The target is a DUF2293 domain-containing protein from Hyphomicrobiales. The site is a mostly helical surface where acidic side chains lie among aromatic ones, and the binder is an antibody Fv.

The target's sequence is: MTTHKQRAIAKALTALLPAAPFADAEEIRRAATAPHMKHLPPTIALWLATIAYIRHTYTDYDSLRDEGYDKDSARHFTCDAINEKLAEWNATRYLDPNEREE

The starting antibody is: VH: QVQLVQSGAEVKKPGASVKVSCKASGYTVTIPAIHWVRQAPGQGLEWMGRINIIIGKTKYAPRLQDRVTMTRDTSTSTVYMELSSLRSEDTAVYYCARGSVTRLLSIAYWGQGTTVTVSS VL: DVVMTQSPLSLPVTLGQPASISCKSSQSLQKSPRIYMLNWFQQRPGQSPRRLIYEASNRDSGVPDRFSGSGSGTDFTLKISRVEAEDVGVYYCMQSLQLPFTFGQGTRLEIK

Computed backbone of the complex, before any changes:
Amino acid sequence: MTTHKQRAIAKALTALLPAAPFADAEEIRRAATAPHMKHLPPTIALWLATIAYIRHTYTDYDSLRDEGYDKDSARHFTCDAINEKLAEWNATRYLDPNEREE
Amino acid sequence: QVQLVQSGAEVKKPGASVKVSCKASGYTVTIPAIHWVRQAPGQGLEWMGRINIIIGKTKYAPRLQDRVTMTRDTSTSTVYMELSSLRSEDTAVYYCARGSVTRLLSIAYWGQGTTVTVSS
Amino acid sequence: DVVMTQSPLSLPVTLGQPASISCKSSQSLQKSPRIYMLNWFQQRPGQSPRRLIYEASNRDSGVPDRFSGSGSGTDFTLKISRVEAEDVGVYYCMQSLQLPFTFGQGTRLEIK
Repeated sequence: MTTHKQRAIAKALTALLPAAPFADAEEIRRAATAPHMKHLPPTIALWLATIAYIRHTYTDYDSLRDEGYDKDSARHFTCDAINEKLAEWNATRYLDPNEREE
Repeated sequence: QVQLVQSGAEVKKPGASVKVSCKASGYTVTIPAIHWVRQAPGQGLEWMGRINIIIGKTKYAPRLQDRVTMTRDTSTSTVYMELSSLRSEDTAVYYCARGSVTRLLSIAYWGQGTTVTVSS
Repeated sequence: DVVMTQSPLSLPVTLGQPASISCKSSQSLQKSPRIYMLNWFQQRPGQSPRRLIYEASNRDSGVPDRFSGSGSGTDFTLKISRVEAEDVGVYYCMQSLQLPFTFGQGTRLEIK
């Protein structure tokens, strides 16, 4: 990933998640700069990385999937938890419970 | 917040069964799972099992799996815990409990408890 | 099963003084690099348990700031900075990393 794109992601992260703890912000930045993200616009890569990180770290999403919930159901049940974390971090964007992520 | 309201106290003889209900009331965030935890007089807390209200899947403590059955009625947001072949050591307060928005499959909020007394 | 061991089991404390309760697990409660699935509950006499702390250190809404949780791996601590009369009761730790969920034996906090 180019240095310009890495800087754009870091700048967008500060705008999106101004109160995220440093350790969480670093994990999200690293995920947004991963090789499989390199063809995405910076703001899209950051958003997808943010939601994935919160979902797997701060929610029961993985445990719901292990119990047999399908992907859409597990995402539905954890949407409020994701938005609570985003609010805690003073995020400027939130997950719409009626919007498909893919 | 959702409150968990349990059925009233029960007195049973050894060998009988007891069925305790737990109803979610109030404004509801969808609750995928309810746990049952019991507390014998003067004793600590023992996890009995969990029922997933939406998909009906149950998980029971190995010590109790032969005697405990959990069921649900999705239309009334009610779960039931049935314990069979009762013994005097089953005398306890039985609690239902549910998770929070952050951890839906954990234990955060508890019902008021249901006293079950098993005596000859 | 994960064994949870609390100490002390009985904790007489003078009003206004600090209190500390230890909880140790037989295996790591780590879910992710900074997340430990350890919970603290308070049970006042005659009442249902009330969650105080989740994920080792996060205070639930409405829990006074004199309560704090800390620890990592297998060793966790609940602290009360200045004990008040309403803090009388039994305190339990619980692991929620894997089923069956398991509790410590409880710590009875009493005022001297």

Every structure and every change in binding here comes from a computer model's prediction, and none is measured at the bench. Residues are numbered sequentially along each chain, not by an antibody scheme. Each trial mutates the running best and is compared with it, and only an improvement is carried forward.

What happens when heavy-chain arginine 103, in CDR-H3, goes to lysine? The antibody is less likely to bind, by the model. Arginine forms a salt bridge with target Asp60, lies along Tyr58 to Asp60, and hydrogen-bonds to the backbone of Thr57 and Thr59. Lysine manages only a hydrogen bond to the Tyr58 backbone, which suggests that charge alone cannot replace arginine's broad guanidinium group.

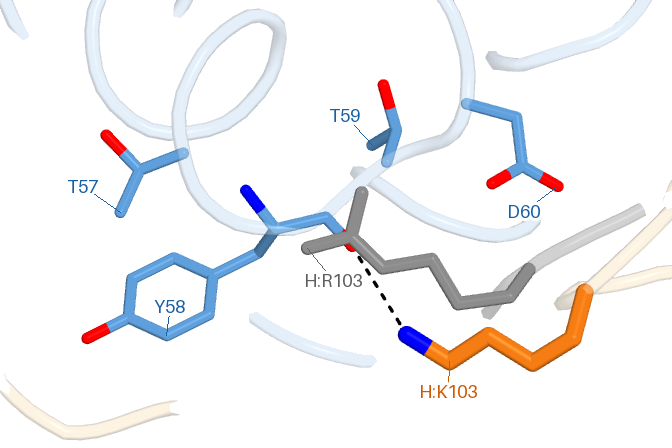
Heavy-chain arginine 103 (gray, old) to lysine (orange, new), with target Thr57 to Asp60 in blue. Each close-up shows one of several predicted models, with close polar atoms joined by dashes; the text counts only contacts that most of the models share.

And heavy-chain lysine 57 to asparagine, in CDR-H2? The model finds binding about as likely as before. Lysine's hydrogen bond to the backbone of target Glu67 gives way to a glancing contact, so that bond probably contributes little.

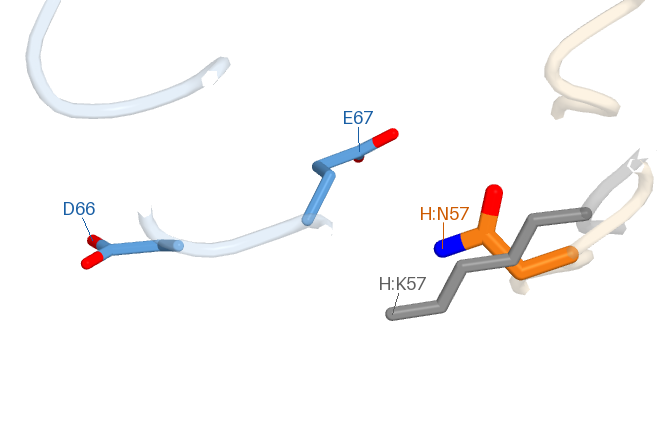
Heavy-chain lysine 57 to asparagine, near target Asp66 and Glu67.

What would you expect from heavy-chain isoleucine 55 to proline, in the same loop? Predicted binding becomes far less likely. Isoleucine rests against target Tyr69, but the mutant cannot be placed reliably, so we have no new contacts to read. Proline's constrained backbone may distort the loop.

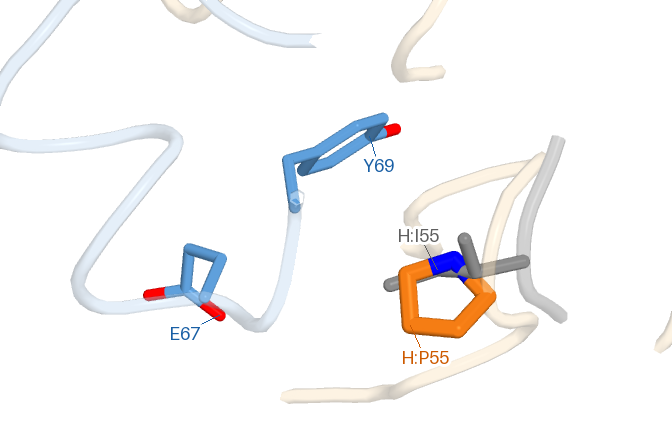
Heavy-chain isoleucine 55 to proline, near target Glu67 and Tyr69.

What if heavy-chain arginine 103 to lysine comes with heavy-chain leucine 104 to phenylalanine? This pair is far less likely to bind, by the model, which settles on no dependable arrangement. Leucine touches target Phe77 while its backbone hydrogen-bonds to Asp60. The drop exceeds that for lysine alone, so the larger ring may fit poorly, at least in this combination.

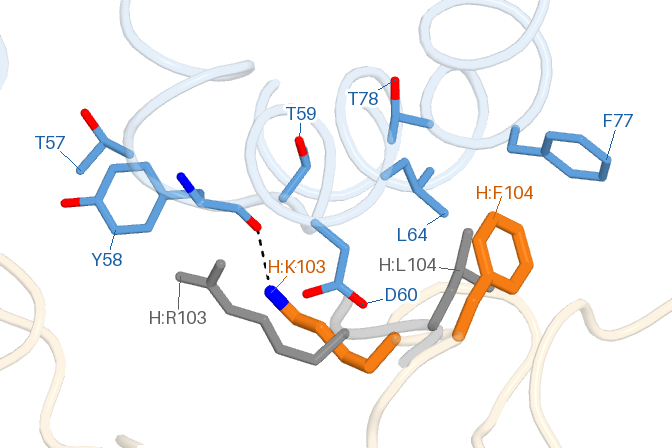
Heavy-chain arginine 103 to lysine and leucine 104 to phenylalanine, with target Asp60, Leu64 and Phe77.

How about heavy-chain isoleucine 54 to leucine, with light-chain lysine 31 to leucine in CDR-L1? The modelled chance of binding falls sharply. Position 54 still meets target Tyr69 and Phe77, but light-chain position 31 loses its faint contact with target His56, Thr59 and Ser63, and heavy-chain Val101 comes away from target Asp80 and Ala81. We cannot assign the loss to either mutation alone.

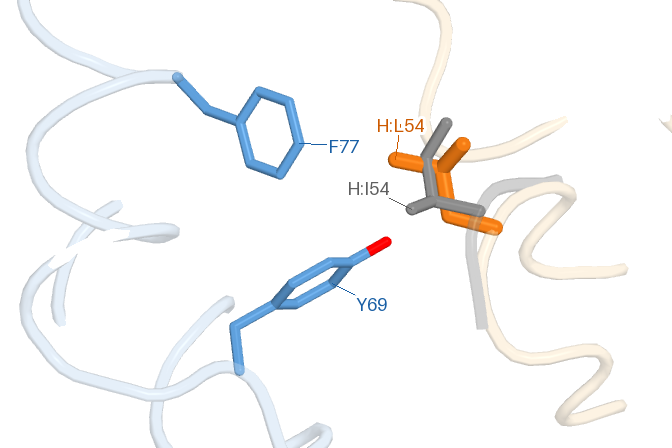
Heavy-chain isoleucine 54 to leucine, with target Tyr69 and Phe77.

What follows from heavy-chain asparagine 52 to serine and isoleucine 55 to lysine, both in CDR-H2? The model rates binding less likely. Serine keeps asparagine's hydrogen bond to target Tyr69, but loses the packing against it and the bond to Glu67. Lysine still lies against Tyr69, and heavy-chain Pro32 now engages that tyrosine too, apparently without making up the difference.

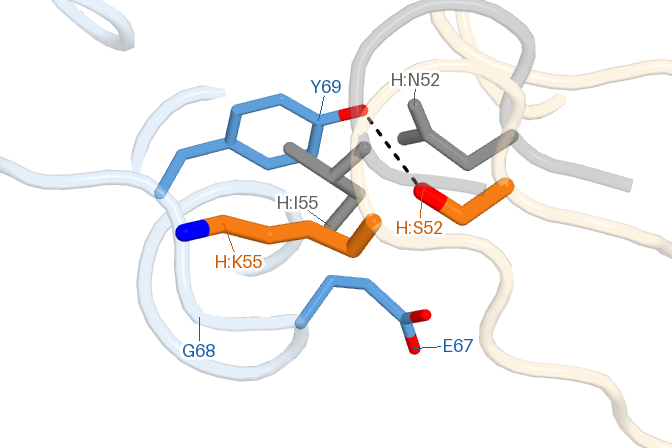
Heavy-chain asparagine 52 to serine and isoleucine 55 to lysine, with target Glu67 to Tyr69.

Where would you place heavy-chain serine 106 to aspartate with light-chain isoleucine 35 to valine? The predicted likelihood of binding hardly moves. Position 106, in CDR-H3, only grazes target Asp60 either way, and valine preserves the CDR-L1 contact with target Tyr58. The starting antibody remains the running best.

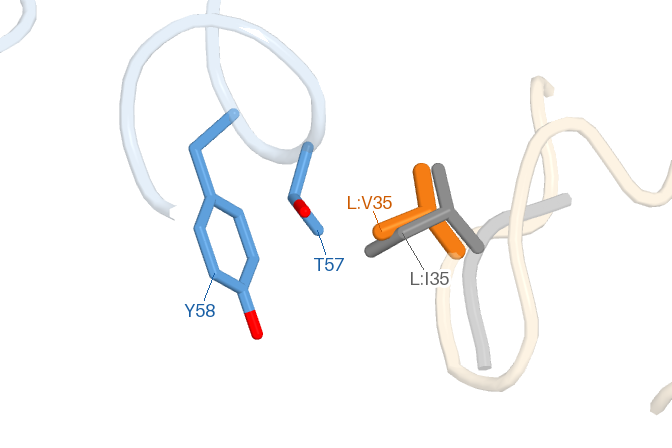
Light-chain isoleucine 35 to valine, with target Thr57 and Tyr58.

What about heavy-chain proline 32 to leucine, in CDR-H1, with heavy-chain threonine 102 to arginine, in CDR-H3? This antibody is more likely to bind, by the model, and becomes the running best. Proline merely brushes target Tyr69, whereas leucine settles against the hydrophobic Leu64 and Phe77. Arginine replaces threonine's faint contacts with salt bridges to target Glu84 and Glu88, despite the nearby positive Lys85. Either mutation, or both, could explain the gain.

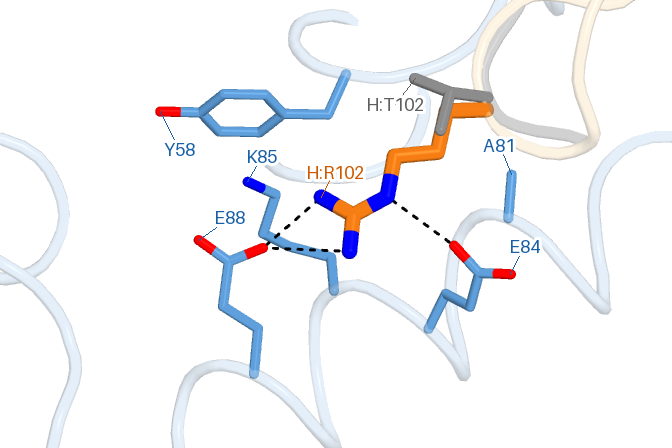
Heavy-chain threonine 102 to arginine, with target Glu84, Lys85 and Glu88.

How does light-chain serine 32 to histidine fare, in CDR-L1? Binding becomes more likely in the model, and the mutation is kept. Serine scarcely reaches target Thr57. Histidine lies against it and hydrogen-bonds to the backbone of target His56, so the extra reach plausibly helps.

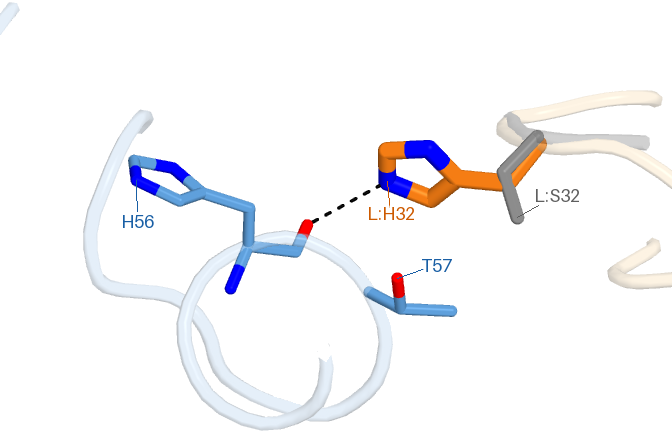
Light-chain serine 32 to histidine, with target His56 and Thr57.

What do heavy-chain isoleucine 55 to asparagine and serine 106 to tryptophan do together? They leave the antibody far less likely to bind, by the model. Asparagine trades packing against target Glu67 and Tyr69 for a hydrogen bond to Tyr69, while tryptophan only skims Asp60. Heavy-chain Asn52 and Ile54 also stop packing against Tyr69, and heavy-chain Leu105 leaves target Ser63. The nonpolar cover around the tyrosine may matter, though tryptophan's bulk could share the blame.

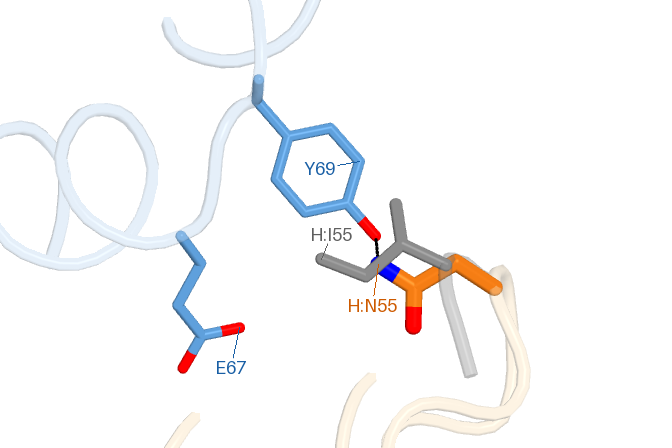
Heavy-chain isoleucine 55 to asparagine, with target Glu67 and Tyr69.

And heavy-chain leucine 32 to proline with light-chain histidine 32 to alanine? The model judges this version less likely to bind. Proline gives up the contact with target Leu64 and Phe77, while alanine loses the His56 backbone bond and hardly meets Thr57. Heavy-chain Thr30 and light-chain Ile35 also slip off Phe77 and Thr57, respectively. This fits the idea that the larger side chains fill useful space.

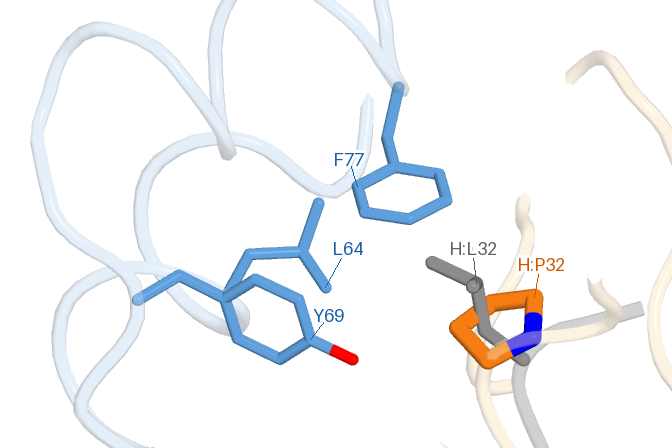
Heavy-chain leucine 32 to proline, with target Leu64, Tyr69 and Phe77.

What comes of heavy-chain arginine 50 to histidine, in CDR-H2, with heavy-chain arginine 102 to histidine? Binding is predicted to be far less likely. Position 50 loses its salt bridge to target Glu67. Position 102 loses those to Glu84 and Glu88, though it still touches Glu84 and hydrogen-bonds to it. Histidine, shorter and mostly neutral, probably suits these acids less well, but the trial does not separate the positions.

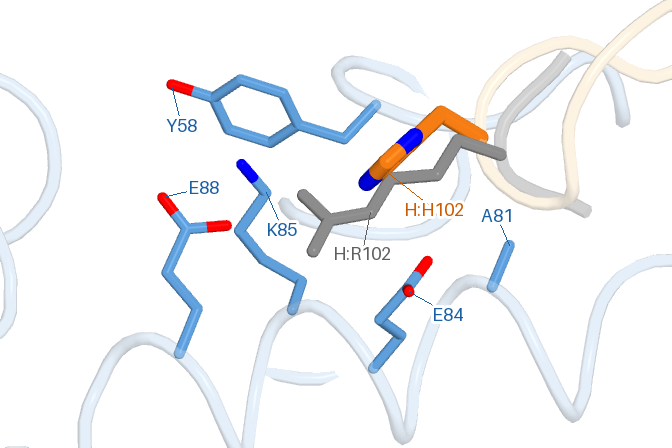
Heavy-chain arginine 102 to histidine, with target Glu84, Lys85 and Glu88.

What is your guess for heavy-chain threonine 30 to asparagine, in CDR-H1? By the model, it is about equally likely to bind. Packing against target Phe77 gives way to a hydrogen bond with Asp80, seemingly an even exchange, and threonine stays.

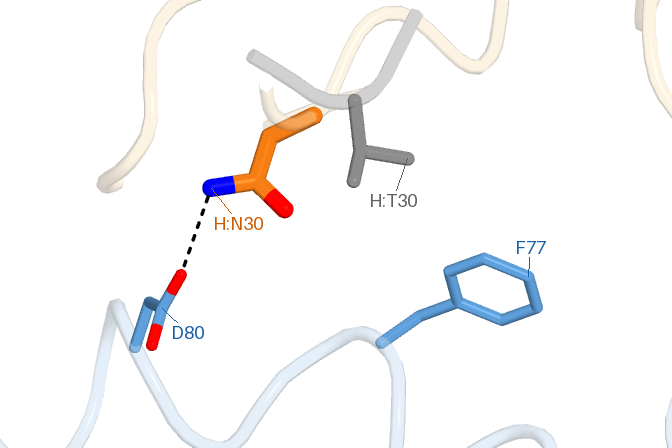
Heavy-chain threonine 30 to asparagine, with target Phe77 and Asp80.

How do heavy-chain asparagine 52 to aspartate and isoleucine 54 to valine turn out? The model makes this pair more likely to bind, and both join the running best. Valine touches target Tyr69 and Phe77, where isoleucine by now touches only Tyr69. Aspartate keeps the Tyr69 contacts but replaces a hydrogen bond to target Glu67 with a close approach of like charges. Better packing may outweigh that repulsion, though the contacts do not fully explain the gain.

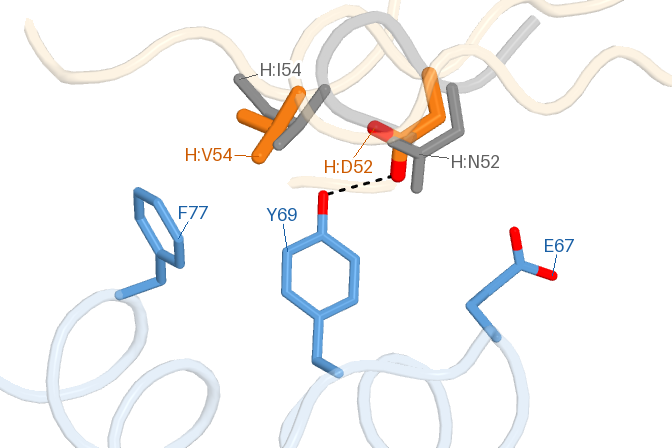
Heavy-chain asparagine 52 to aspartate and isoleucine 54 to valine, with target Glu67, Tyr69 and Phe77.

What of heavy-chain lysine 57 to histidine? The modelled prospect of binding is essentially unchanged, so lysine remains. As with asparagine, the bond to the backbone of target Glu67 disappears at little apparent cost.

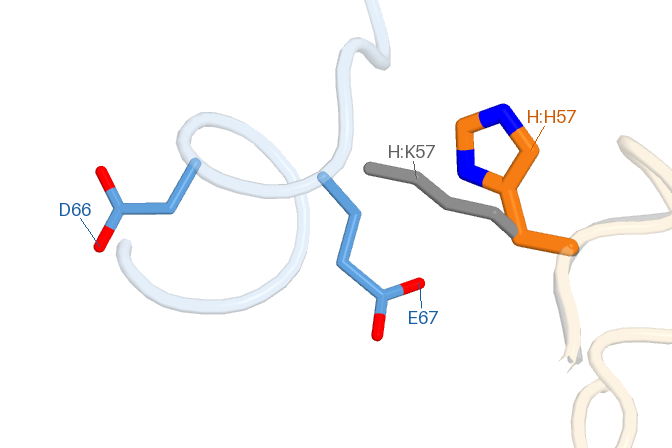
Heavy-chain lysine 57 to histidine, near target Asp66 and Glu67.

What happens with heavy-chain isoleucine 55 to leucine? Binding is about as likely as before, by the model, and isoleucine stays. Leucine keeps contact with target Glu67 and Tyr69 and adds Gly68, while heavy-chain Val54 loses target Phe77. A similar hydrophobic side chain seems acceptable here.

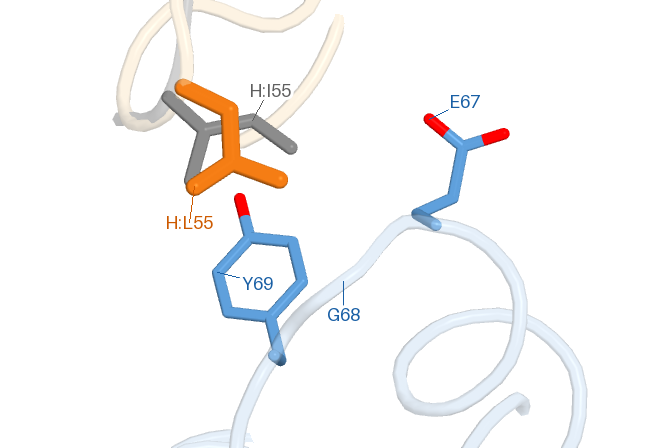
Heavy-chain isoleucine 55 to leucine, with target Glu67, Gly68 and Tyr69.

The overall best therefore carries heavy-chain Leu32, Asp52, Val54 and Arg102, with light-chain His32. The model is confident of its interface and finds it far more likely to bind than the starting antibody.

Its sequence is: VH: QVQLVQSGAEVKKPGASVKVSCKASGYTVTILAIHWVRQAPGQGLEWMGRIDIVIGKTKYAPRLQDRVTMTRDTSTSTVYMELSSLRSEDTAVYYCARGSVRRLLSIAYWGQGTTVTVSS VL: DVVMTQSPLSLPVTLGQPASISCKSSQSLQKHPRIYMLNWFQQRPGQSPRRLIYEASNRDSGVPDRFSGSGSGTDFTLKISRVEAEDVGVYYCMQSLQLPFTFGQGTRLEIK

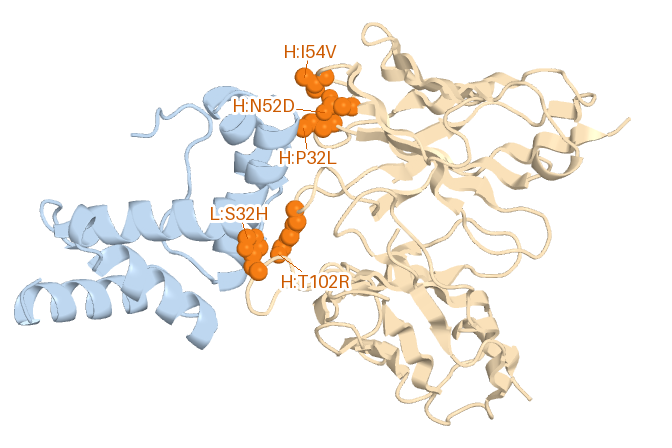
The final complex, with the target pale blue, the antibody pale orange and the mutated side chains as orange spheres.

So what does this target want from a binder? The predictions favor arginines facing its acids: heavy-chain Arg103 at target Asp60 and the neighboring backbone, Arg50 at Glu67, and Arg102 at Glu84 and Glu88, although only Arg103 is tested alone. Around target Leu64, Tyr69 and Phe77, they favor aliphatic side chains at heavy-chain positions 32, 54, 55, 104 and 105, with position 52 hydrogen-bonding to the tyrosine. At light-chain position 32, they favor a histidine that reaches target His56 and Thr57. Heavy-chain positions 30 and 57 tolerate the replacements tried.

And what should you avoid? The predictions disfavor lysine at heavy-chain position 103 and proline at 55. On the weaker evidence of paired mutations, they also disfavor swapping the salt-bridging arginines for histidines, putting phenylalanine at heavy-chain position 104, and giving up the packing around target Tyr69.